# Reading a nanobody interface with acyl carrier protein

The target is an acyl carrier protein from Streptomyces: MTSSAAPLTTTEGIQTWLRARVSHYVNIPVEQIRIDVRLTDYGMDSLAALTFSGEIEDEYGIEVPATMAWDHPTIVAISVLLRRRIDDAATAS

The starting binder is a nanobody of 115 residues: QVQLQESGGGLVQPGGSLRLSCAASGSISSLLAVGWYRQPPGKQREWVATITYLNIILYADSVKGRFAISRDNAKNTVYLQMNDLKPEDTAVYYCNADDGTDYSWGQGTQVTVSS

A model of the two together, with the target as the first chain:
Amino acid sequence: MTSSAAPLTTTEGIQTWLRARVSHYVNIPVEQIRIDVRLTDYGMDSLAALTFSGEIEDEYGIEVPATMAWDHPTIVAISVLLRRRIDDAATAS
Amino acid sequence: QVQLQESGGGLVQPGGSLRLSCAASGSISSLLAVGWYRQPPGKQREWVATITYLNIILYADSVKGRFAISRDNAKNTVYLQMNDLKPEDTAVYYCNADDGTDYSWGQGTQVTVSS
Repeated sequence: MTSSAAPLTTTEGIQTWLRARVSHYVNIPVEQIRIDVRLTDYGMDSLAALTFSGEIEDEYGIEVPATMAWDHPTIVAISVLLRRRIDDAATAS
Repeated sequence: QVQLQESGGGLVQPGGSLRLSCAASGSISSLLAVGWYRQPPGKQREWVATITYLNIILYADSVKGRFAISRDNAKNTVYLQMNDLKPEDTAVYYCNADDGTDYSWGQGTQVTVSS
């Protein structure tokens, strides 16, 4: 069994995963995806944003508002929100 | 690891106001986010408010409209203006910083809202 990377539960780890998913949706190389640029500036549309929200819920096992990517339009803002929700879910169990 | 020190807590009557300060040992402009949590007596710590380095601000529903978070990068300080305080706001308030990898926490400052 190969050792996998540590769980992506740090804010920076979440950002790495989010960059990869945004790269997929907007067809831009991941190394060009910045955490401080608005997702709509990369051409991400409303359908992609909703699909993105669903992937986040599946990956991290948490519920997020359907409006998350519209209310928090950068990877940095989304990652801070997600880290908090993941930490809250861990302490609630 | 950034070091954080809260101040500004105290005893206040219901309806009153306090402003908390969180002074940081390093530049707060290089942190991803700074925020406030609180721990009411006998309860678990709960999130209150967060400000990111892009000035995106989030509030817990219980404080929205009454509390305002802000920062002053020149003073390396984040503030929490608490207005219209209620007895249920009584808690130890903790400053929290997120540098992308680690959370850093202050020592806490007591806020007591009592008549």

The site is largely helical. It offers a polar patch at target Thr11, Glu12 and Gln15, a hydrophobic patch at target Val76, Ala77 and Val80, and positive charge at target Arg83 and Arg84. Target loop residues, including Asp36, His72 and Thr74, border it. Of the nanobody's binding loops, CDR1 and CDR2 meet the hydrophobic patch, while CDR3 reaches the polar patch and target Arg83. Numbering is sequential along each chain and follows no antibody scheme.

Every structure and change in binding here is predicted rather than measured. Each variant is made from the best design so far, called the parent, and compared with it.

## CDR3 at the polar patch

We begin with glycine 100 to asparagine and threonine 101 to isoleucine. Binder Gly100 hydrogen-bonds backbone to backbone with target Thr11 and Glu12, and binder Thr101 also bonds to that glutamate. Computationally, the variant binds comparably to the parent, which stays.

The asparagine keeps the backbone bond to target Glu12 and bonds to target Gln15, but releases target Thr11. The isoleucine gives up threonine's bond, while its backbone bonds to target Arg83. Gains and losses may cancel.

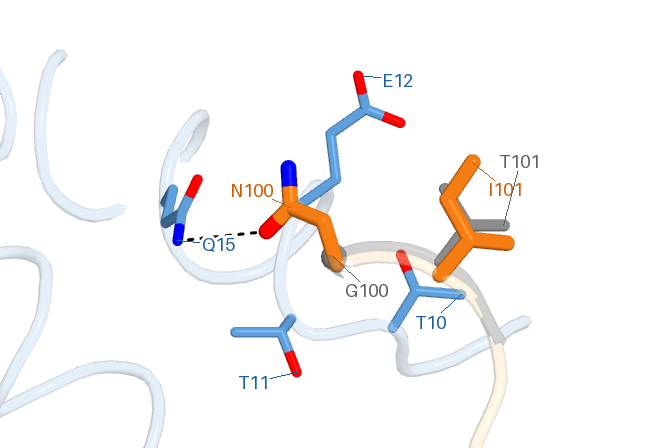
Glycine 100 to asparagine and threonine 101 to isoleucine by target Thr11, Glu12 and Gln15, with old side chains gray, new ones orange and target residues blue. Here and below, any dashes link polar atoms that lie close in one sampled model; a bond that most other predictions lack is treated as absent in the text.

## CDR1 and CDR2 at the hydrophobic patch

Next come leucine 32 to isoleucine and tyrosine 53 to methionine. The leucine rests against target Thr11, the tyrosine against target Val76. The resulting nanobody is predicted to be a tighter binder, and it becomes the parent.

Binder Ile32 only grazes the target, and binder Met53 makes no lasting contact. Elsewhere, binder Tyr37, Thr52 and Leu54 gain packing, while binder Ala33, Ile56 and Leu58 lose some. The benefit may come from this resettling, and neither substitution can be credited alone.

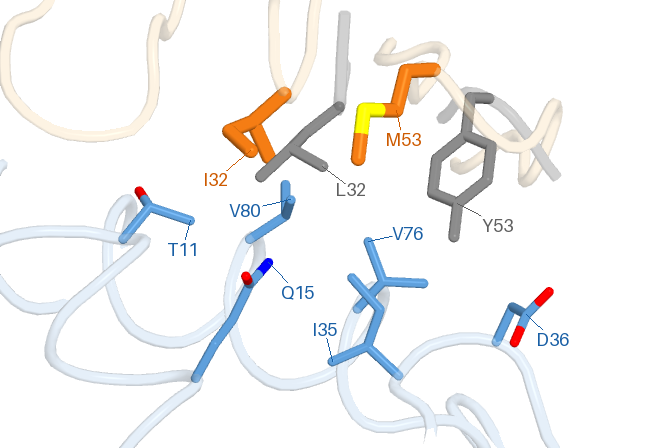
Leucine 32 to isoleucine and tyrosine 53 to methionine near target Thr11, Val76 and Val80.

Consider leucine 54 to methionine with tyrosine 103 to phenylalanine. The leucine touches target Ile35 and Asp36, and the tyrosine lies against target Arg83 and Asp87. Note that this pair is expected to weaken the complex, so it is dropped.

Methionine retains only target Asp36, and phenylalanine only target Arg83. The missing hydroxyl may explain the lost aspartate contact, though either substitution could be responsible for the decline.

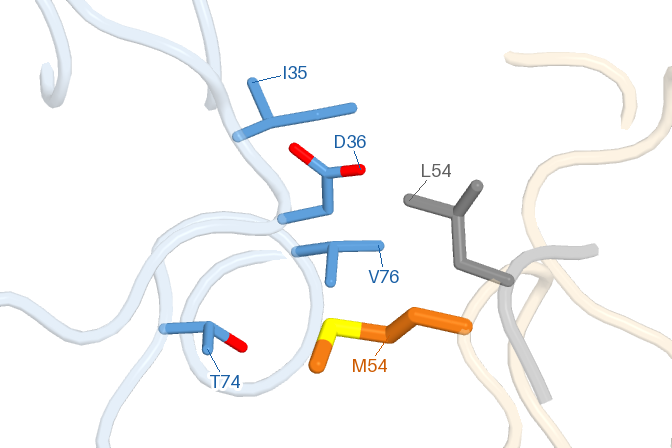
Leucine 54 to methionine near target Ile35, Asp36, Thr74 and Val76.

## CDR3 and the target's arginines

Glycine 100 to asparagine now accompanies tyrosine 103 to arginine. The old residues contact target Thr11 and Glu12, and target Arg83 and Asp87, respectively. Computationally, this variant binds far less favorably than the parent.

No reliable pose emerges, so new contacts cannot be read. Since asparagine is tolerated in the first variant, suspicion falls on placing a positive charge beside the target's arginines.

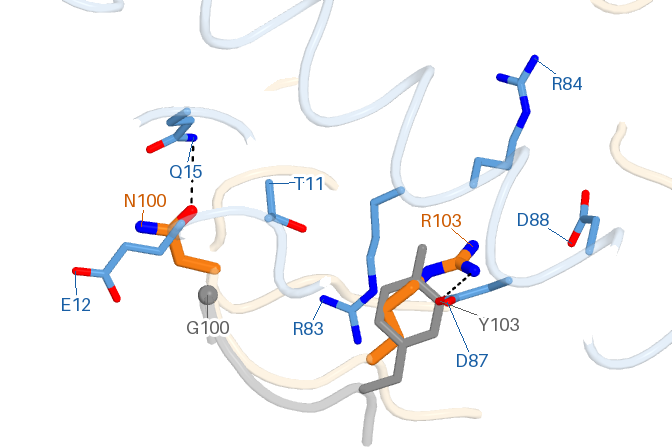
Glycine 100 to asparagine and tyrosine 103 to arginine with target Glu12, Arg83, Arg84 and Asp87.

We turn to aspartate 98 to glutamine and aspartate 102 to glutamine. Binder Asp98 hydrogen-bonds to target Thr11 and forms a salt bridge with target Arg83, which binder Asp102 merely brushes. The result is a much looser predicted binder, and the parent stays.

The variant's placement is uncertain. Removing negative charge near target Arg83 is a plausible cause.

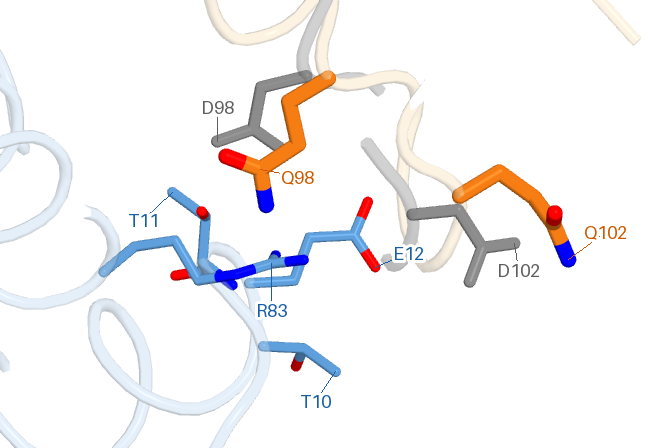
Aspartate 98 to glutamine and aspartate 102 to glutamine, laid onto the parent's pose near target Thr11 and Arg83.

## In and around the hydrophobic patch

Isoleucine 56 to glutamate replaces a side chain that leans on target Val76. This substitution is expected to strengthen the complex, and it is carried forward.

Binder Glu56 hydrogen-bonds to target Thr74 and packs against both it and target Ala77. Binder Ala33, Met53 and Leu54 gain contacts, although others lapse, including the salt bridge from binder Asp98. A carboxylate probably suits this rim because it can accept a hydrogen bond, which isoleucine's side chain cannot.

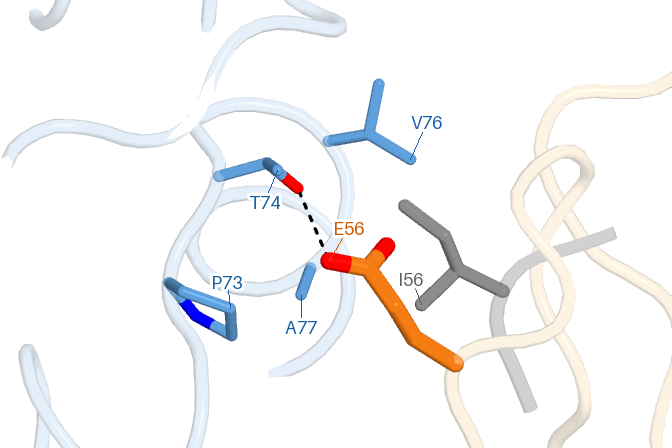
Isoleucine 56 to glutamate beside target Thr74, Val76 and Ala77.

Take alanine 33 to isoleucine with glycine 100 to tryptophan. The alanine sits on target Val80, and the glycine holds the backbone of target Thr11 and Glu12. Computed binding is far poorer than the parent's, and the pair is discarded.

There is no trustworthy pose to inspect. Both substitutions add bulk where the chains approach closely, so crowding at either position is possible.

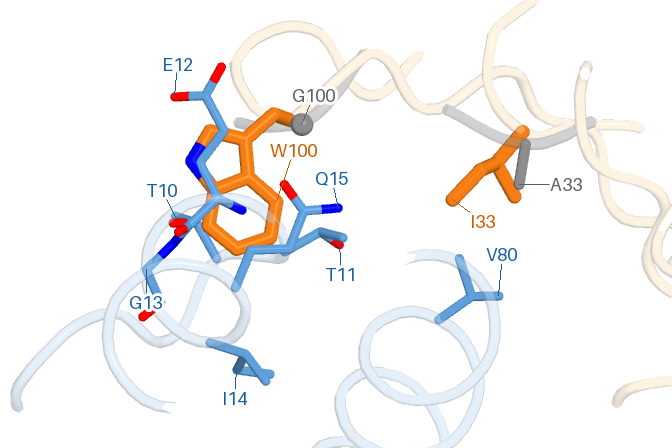
Alanine 33 to isoleucine and glycine 100 to tryptophan, laid onto the parent's pose near target Thr11, Glu12 and Val80.

Isoleucine 57 to threonine alters a CDR2 residue without a stable target contact. The variant is predicted to be about as tight a binder as the parent, which is retained.

Threonine likewise stays clear of the target, probably explaining the indifference, although binder Glu56 loses target Ala77 and binder Thr101 loses its bond to target Glu12.

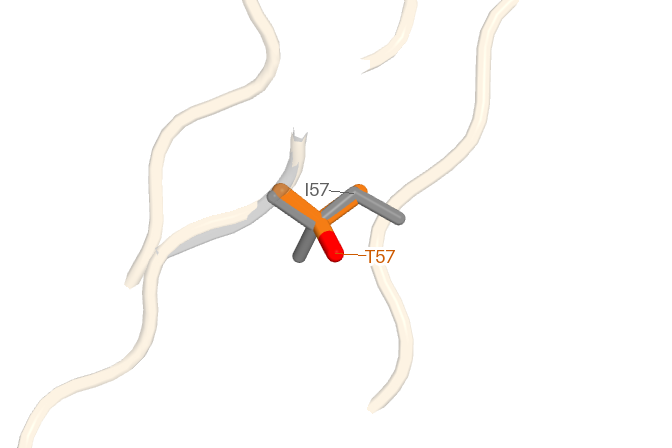
Isoleucine 57 to threonine, with no target residue near enough to draw.

## Where the binding loops meet the rim

Leucine 54 to arginine is paired with glycine 100 to asparagine. The leucine now covers target Asp36, Thr74 and Val76, and the glycine makes its usual backbone bonds. Note that the pair is expected to weaken the complex greatly, so the parent stays.

The binding geometry is unresolved. Arginine might seem a partner for target Asp36, but losing leucine's nonpolar packing may outweigh any attraction.

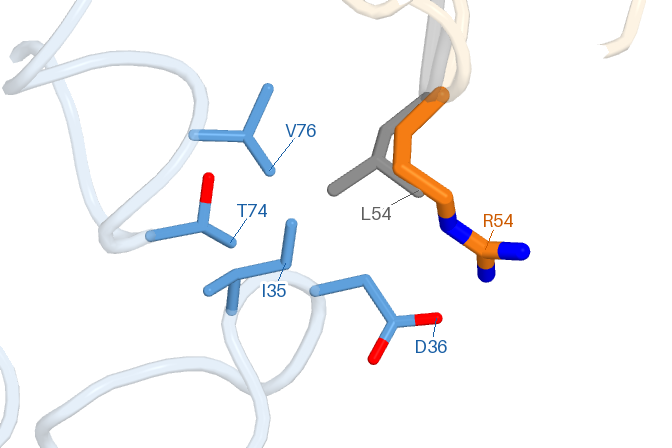
Leucine 54 to arginine near target Asp36, Thr74 and Val76.

Glycine 100 to valine changes only the residue bonded to the backbone of target Thr11 and Glu12. Computationally, the variant binds far worse than the parent and is set aside.

It cannot be placed with confidence, but here the loss belongs to one substitution. Valine branches right beside the backbone and may obstruct the close approach or loop shape those bonds require.

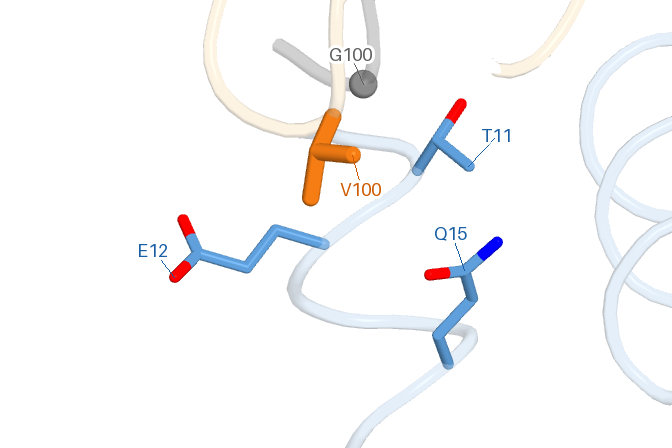
Glycine 100 to valine beside target Thr11, Glu12 and Gln15.

Isoleucine 32 to leucine restores the starting residue where isoleucine lightly touches target Thr11, Gln15, Val76 and Val80. The resulting binder is modelled as about equally tight, and the parent keeps isoleucine.

Leucine settles against target Thr11, while binder Thr101 loses its bond to target Glu12. In this parent, either isomer seems to fit.

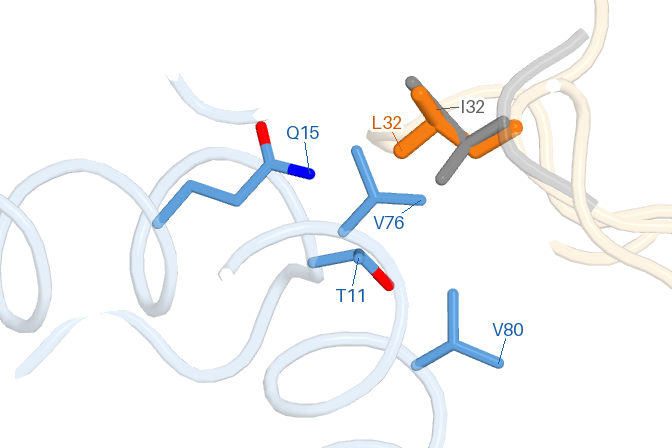
Isoleucine 32 to leucine among target Thr11, Gln15, Val76 and Val80.

Now take leucine 54 to valine and aspartate 98 to asparagine. The leucine contacts target Asp36, Thr74 and Val76, and the aspartate bonds to target Thr11. Together they are expected to weaken the complex sharply, and neither is kept.

No dependable structure results. Shorter reach at binder position 54, lost charge at 98, or both could be responsible.

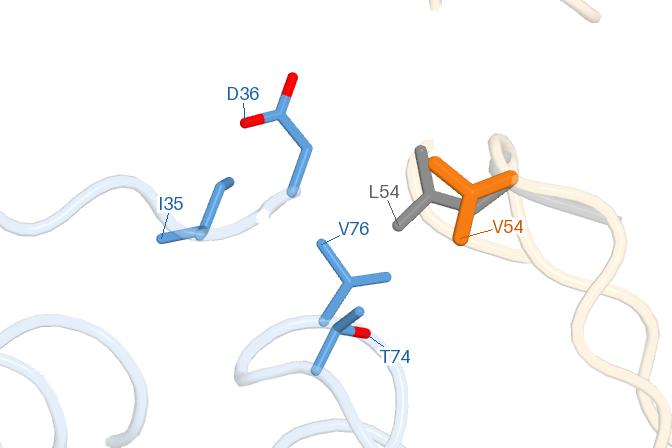
Leucine 54 to valine, laid onto the parent's pose near target Asp36, Thr74 and Val76.

## Across the helical face

Alanine 33 to glycine comes with threonine 101 to isoleucine. The alanine touches target Val80, and the threonine bonds to target Glu12. Computationally, this variant binds more favorably, and it becomes the parent.

Binder Gly33 has no persistent contact, while binder Ile101 lies against target Glu12 and bonds through its backbone to target Arg83. Binder Gln44, Trp47 and Thr50 gain packing on target Thr91, Leu81 and Val80, respectively. Removing a methyl group may let the nanobody settle closer, but the two contributions cannot be separated.

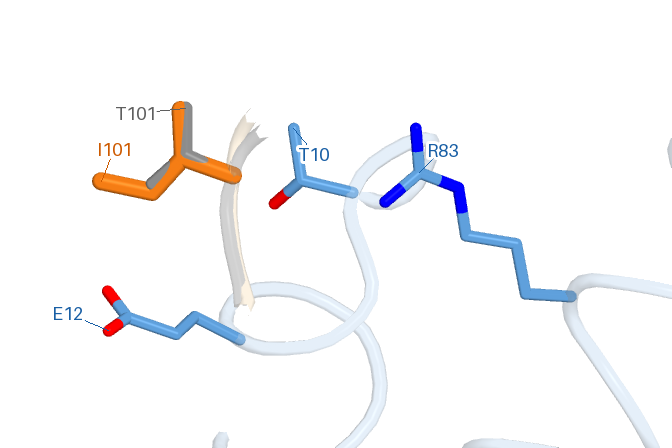
Threonine 101 to isoleucine near target Thr10, Glu12 and Arg83.

The next pair is isoleucine 32 to phenylalanine and glycine 100 to lysine. The isoleucine skims the polar and hydrophobic patches, and the glycine bonds to target Thr11 and Glu12. The product is a far looser predicted binder and is dropped.

Phenylalanine packs against target Thr11, Val76 and Val80, and lysine preserves the backbone bonds while bonding to target Gln15. However, binder Gln44 and Trp47 lose their new packing, and binder Thr50 loses a bond to target Arg84. Local bulk may spoil the fit farther away.

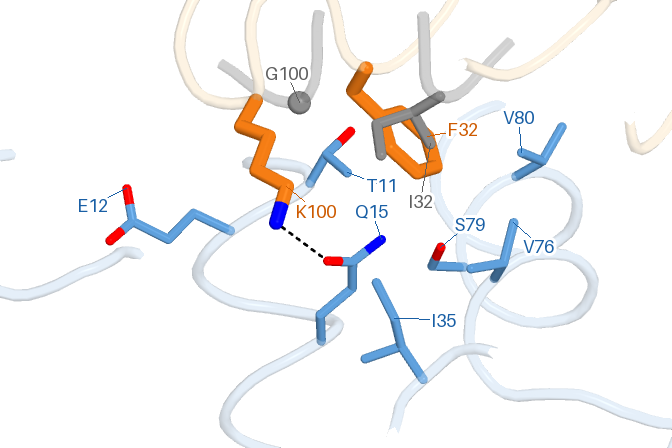
Isoleucine 32 to phenylalanine and glycine 100 to lysine with target Thr11, Glu12, Gln15, Val76 and Val80.

Leucine 54 to threonine changes the residue spanning target Asp36, Thr74 and Val76. Note that it is expected to weaken the complex, so leucine stays.

Threonine no longer reaches target Thr74, and binder Asp98 and Ile101 lose their links to target Arg83. This suggests that the position needs leucine's reach and nonpolar shape.

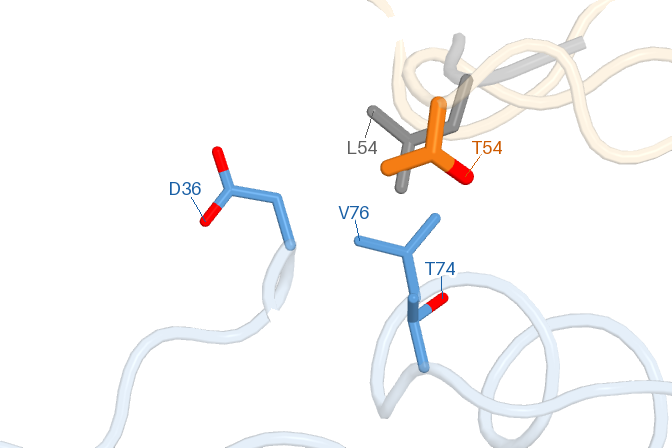
Leucine 54 to threonine beside target Asp36, Thr74 and Val76.

Isoleucine 101 to tyrosine replaces a residue that rests on target Glu12 and bonds to target Arg83. Computed binding compares unfavorably with the parent's, and isoleucine remains.

Tyrosine keeps the packing but loses the backbone bond, and binder Thr50 loses its bond to target Arg84. The larger ring may shift the loop.

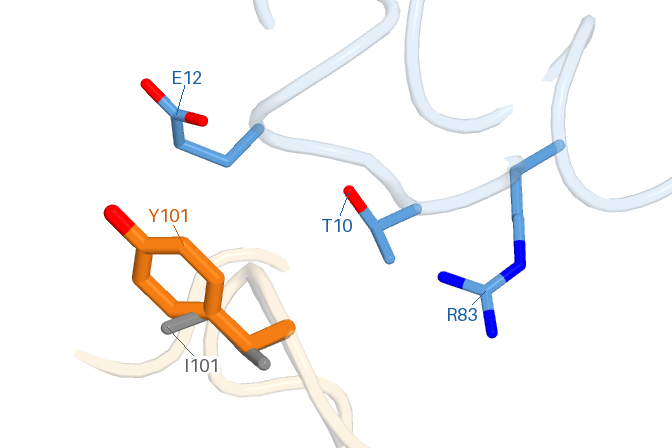
Isoleucine 101 to tyrosine near target Thr10, Glu12 and Arg83.

Isoleucine 57 to threonine is now combined with glycine 100 to asparagine. The isoleucine just brushes target His72, and the glycine bonds to target Thr11 and Glu12. The resulting nanobody is a tighter predicted binder and becomes the parent.

Binder Asn100 keeps the backbone bonds, packs against target Glu12 and bonds to target Gln15. Binder Thr57 remains marginal, while binder Ile32 now packs against the target. The contacts suggest that the amide helps, although it is not tested alone. Both substitutions appear earlier in neutral variants, so context seems to matter.

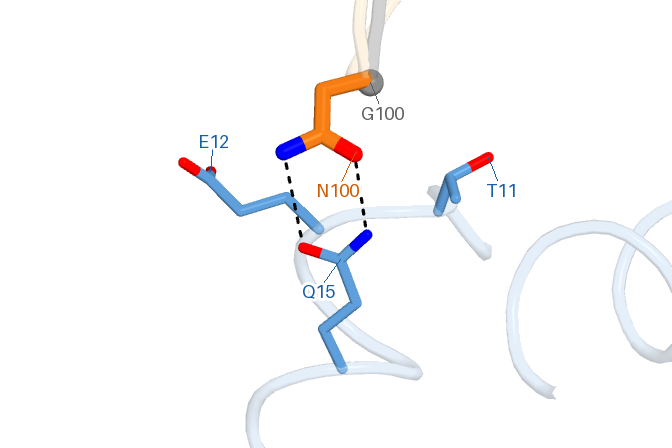
Glycine 100 to asparagine beside target Thr11, Glu12 and Gln15.

Isoleucine 32 to leucine returns, with isoleucine now seated on target Thr11, Val76 and Val80. It is expected to weaken the complex greatly and is not kept.

Leucine touches the same residues, so the contacts do not explain the loss. Perhaps shape matters more once this position is closely packed.

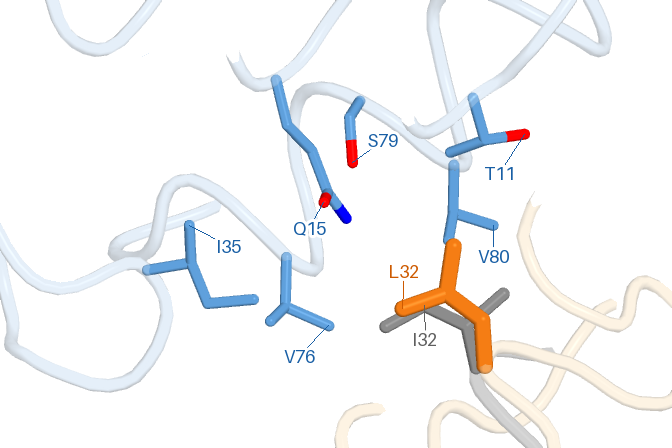
Isoleucine 32 to leucine near target Thr11, Val76 and Val80.

Consider aspartate 98 to glutamate with isoleucine 101 to tryptophan. The aspartate bonds to target Thr11 and forms salt bridges with target Arg83 and Arg84, while the isoleucine contacts target Glu12 and Arg83. Computationally, the variant binds far less favorably, and the parent stays.

The nanobody adopts a different pose, with glutamate on target Ala77 and tryptophan on target Val64, Pro65, Met68 and Leu81. The larger residues may not fit the original arrangement, even though charge is conserved.

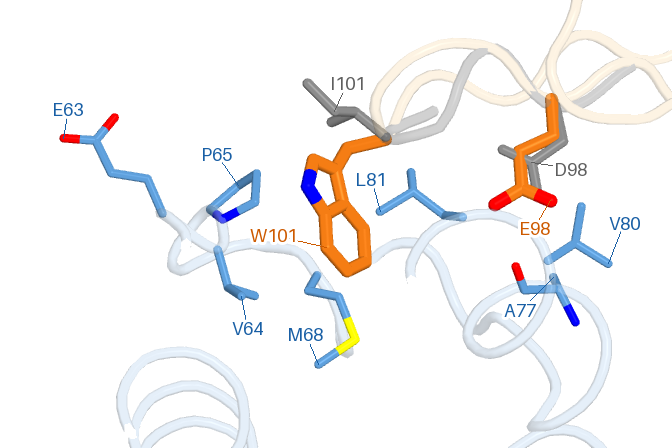
Aspartate 98 to glutamate and isoleucine 101 to tryptophan, with the parent laid onto the new pose near target Val64, Met68, Ala77 and Leu81.

## The whole interface

The best design, predicted to bind far better than the start, is: QVQLQESGGGLVQPGGSLRLSCAASGSISSLIGVGWYRQPPGKQREWVATITMLNETLYADSVKGRFAISRDNAKNTVYLQMNDLKPEDTAVYYCNADDNIDYSWGQGTQVTVSS

It differs from the starting binder by Ile32, Gly33, Met53, Glu56, Thr57, Asn100 and Ile101.

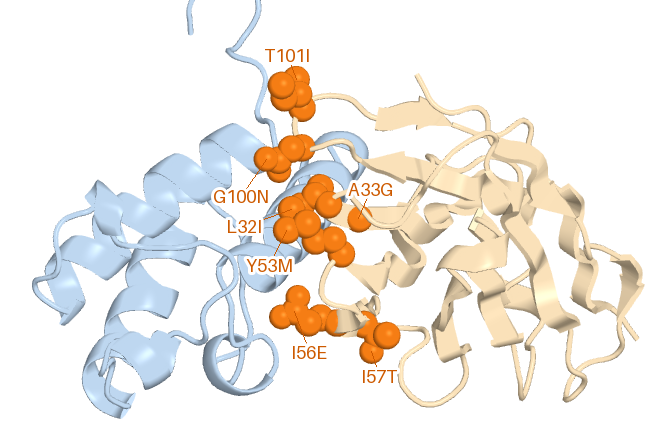
The final complex, with the target pale blue, the binder pale orange and side chains that differ from the start as orange spheres.

Around the hydrophobic patch, the predictions favor binder Ile32 and Leu54 for aliphatic packing, and binder Glu56 for a hydrogen bond to target Thr74. Single substitutions support each choice. A very small residue at binder position 33 also appears favorable, on paired evidence only.

In CDR3, they favor a short acid at 98 facing target Arg83 and Arg84, and tyrosine at 103 bonding to target Arg84 and Asp87, though neither is tested alone. Binder position 100 is best served by glycine or, in a suitable context, asparagine, holding the backbone of target Thr11 and Glu12, with isoleucine beside it at 101. The binder's framework aromatics Tyr37 and Trp47 extend the interface over target Arg84.

The predictions disfavor valine at binder position 100, threonine at 54 and tyrosine at 101. Paired variants also warn against bulk at 33 or 100, lost negative charge at 98 and positive charge at 103. Even exchanging isoleucine for leucine can be neutral in one parent and costly in another, so each substitution must be judged in its surroundings.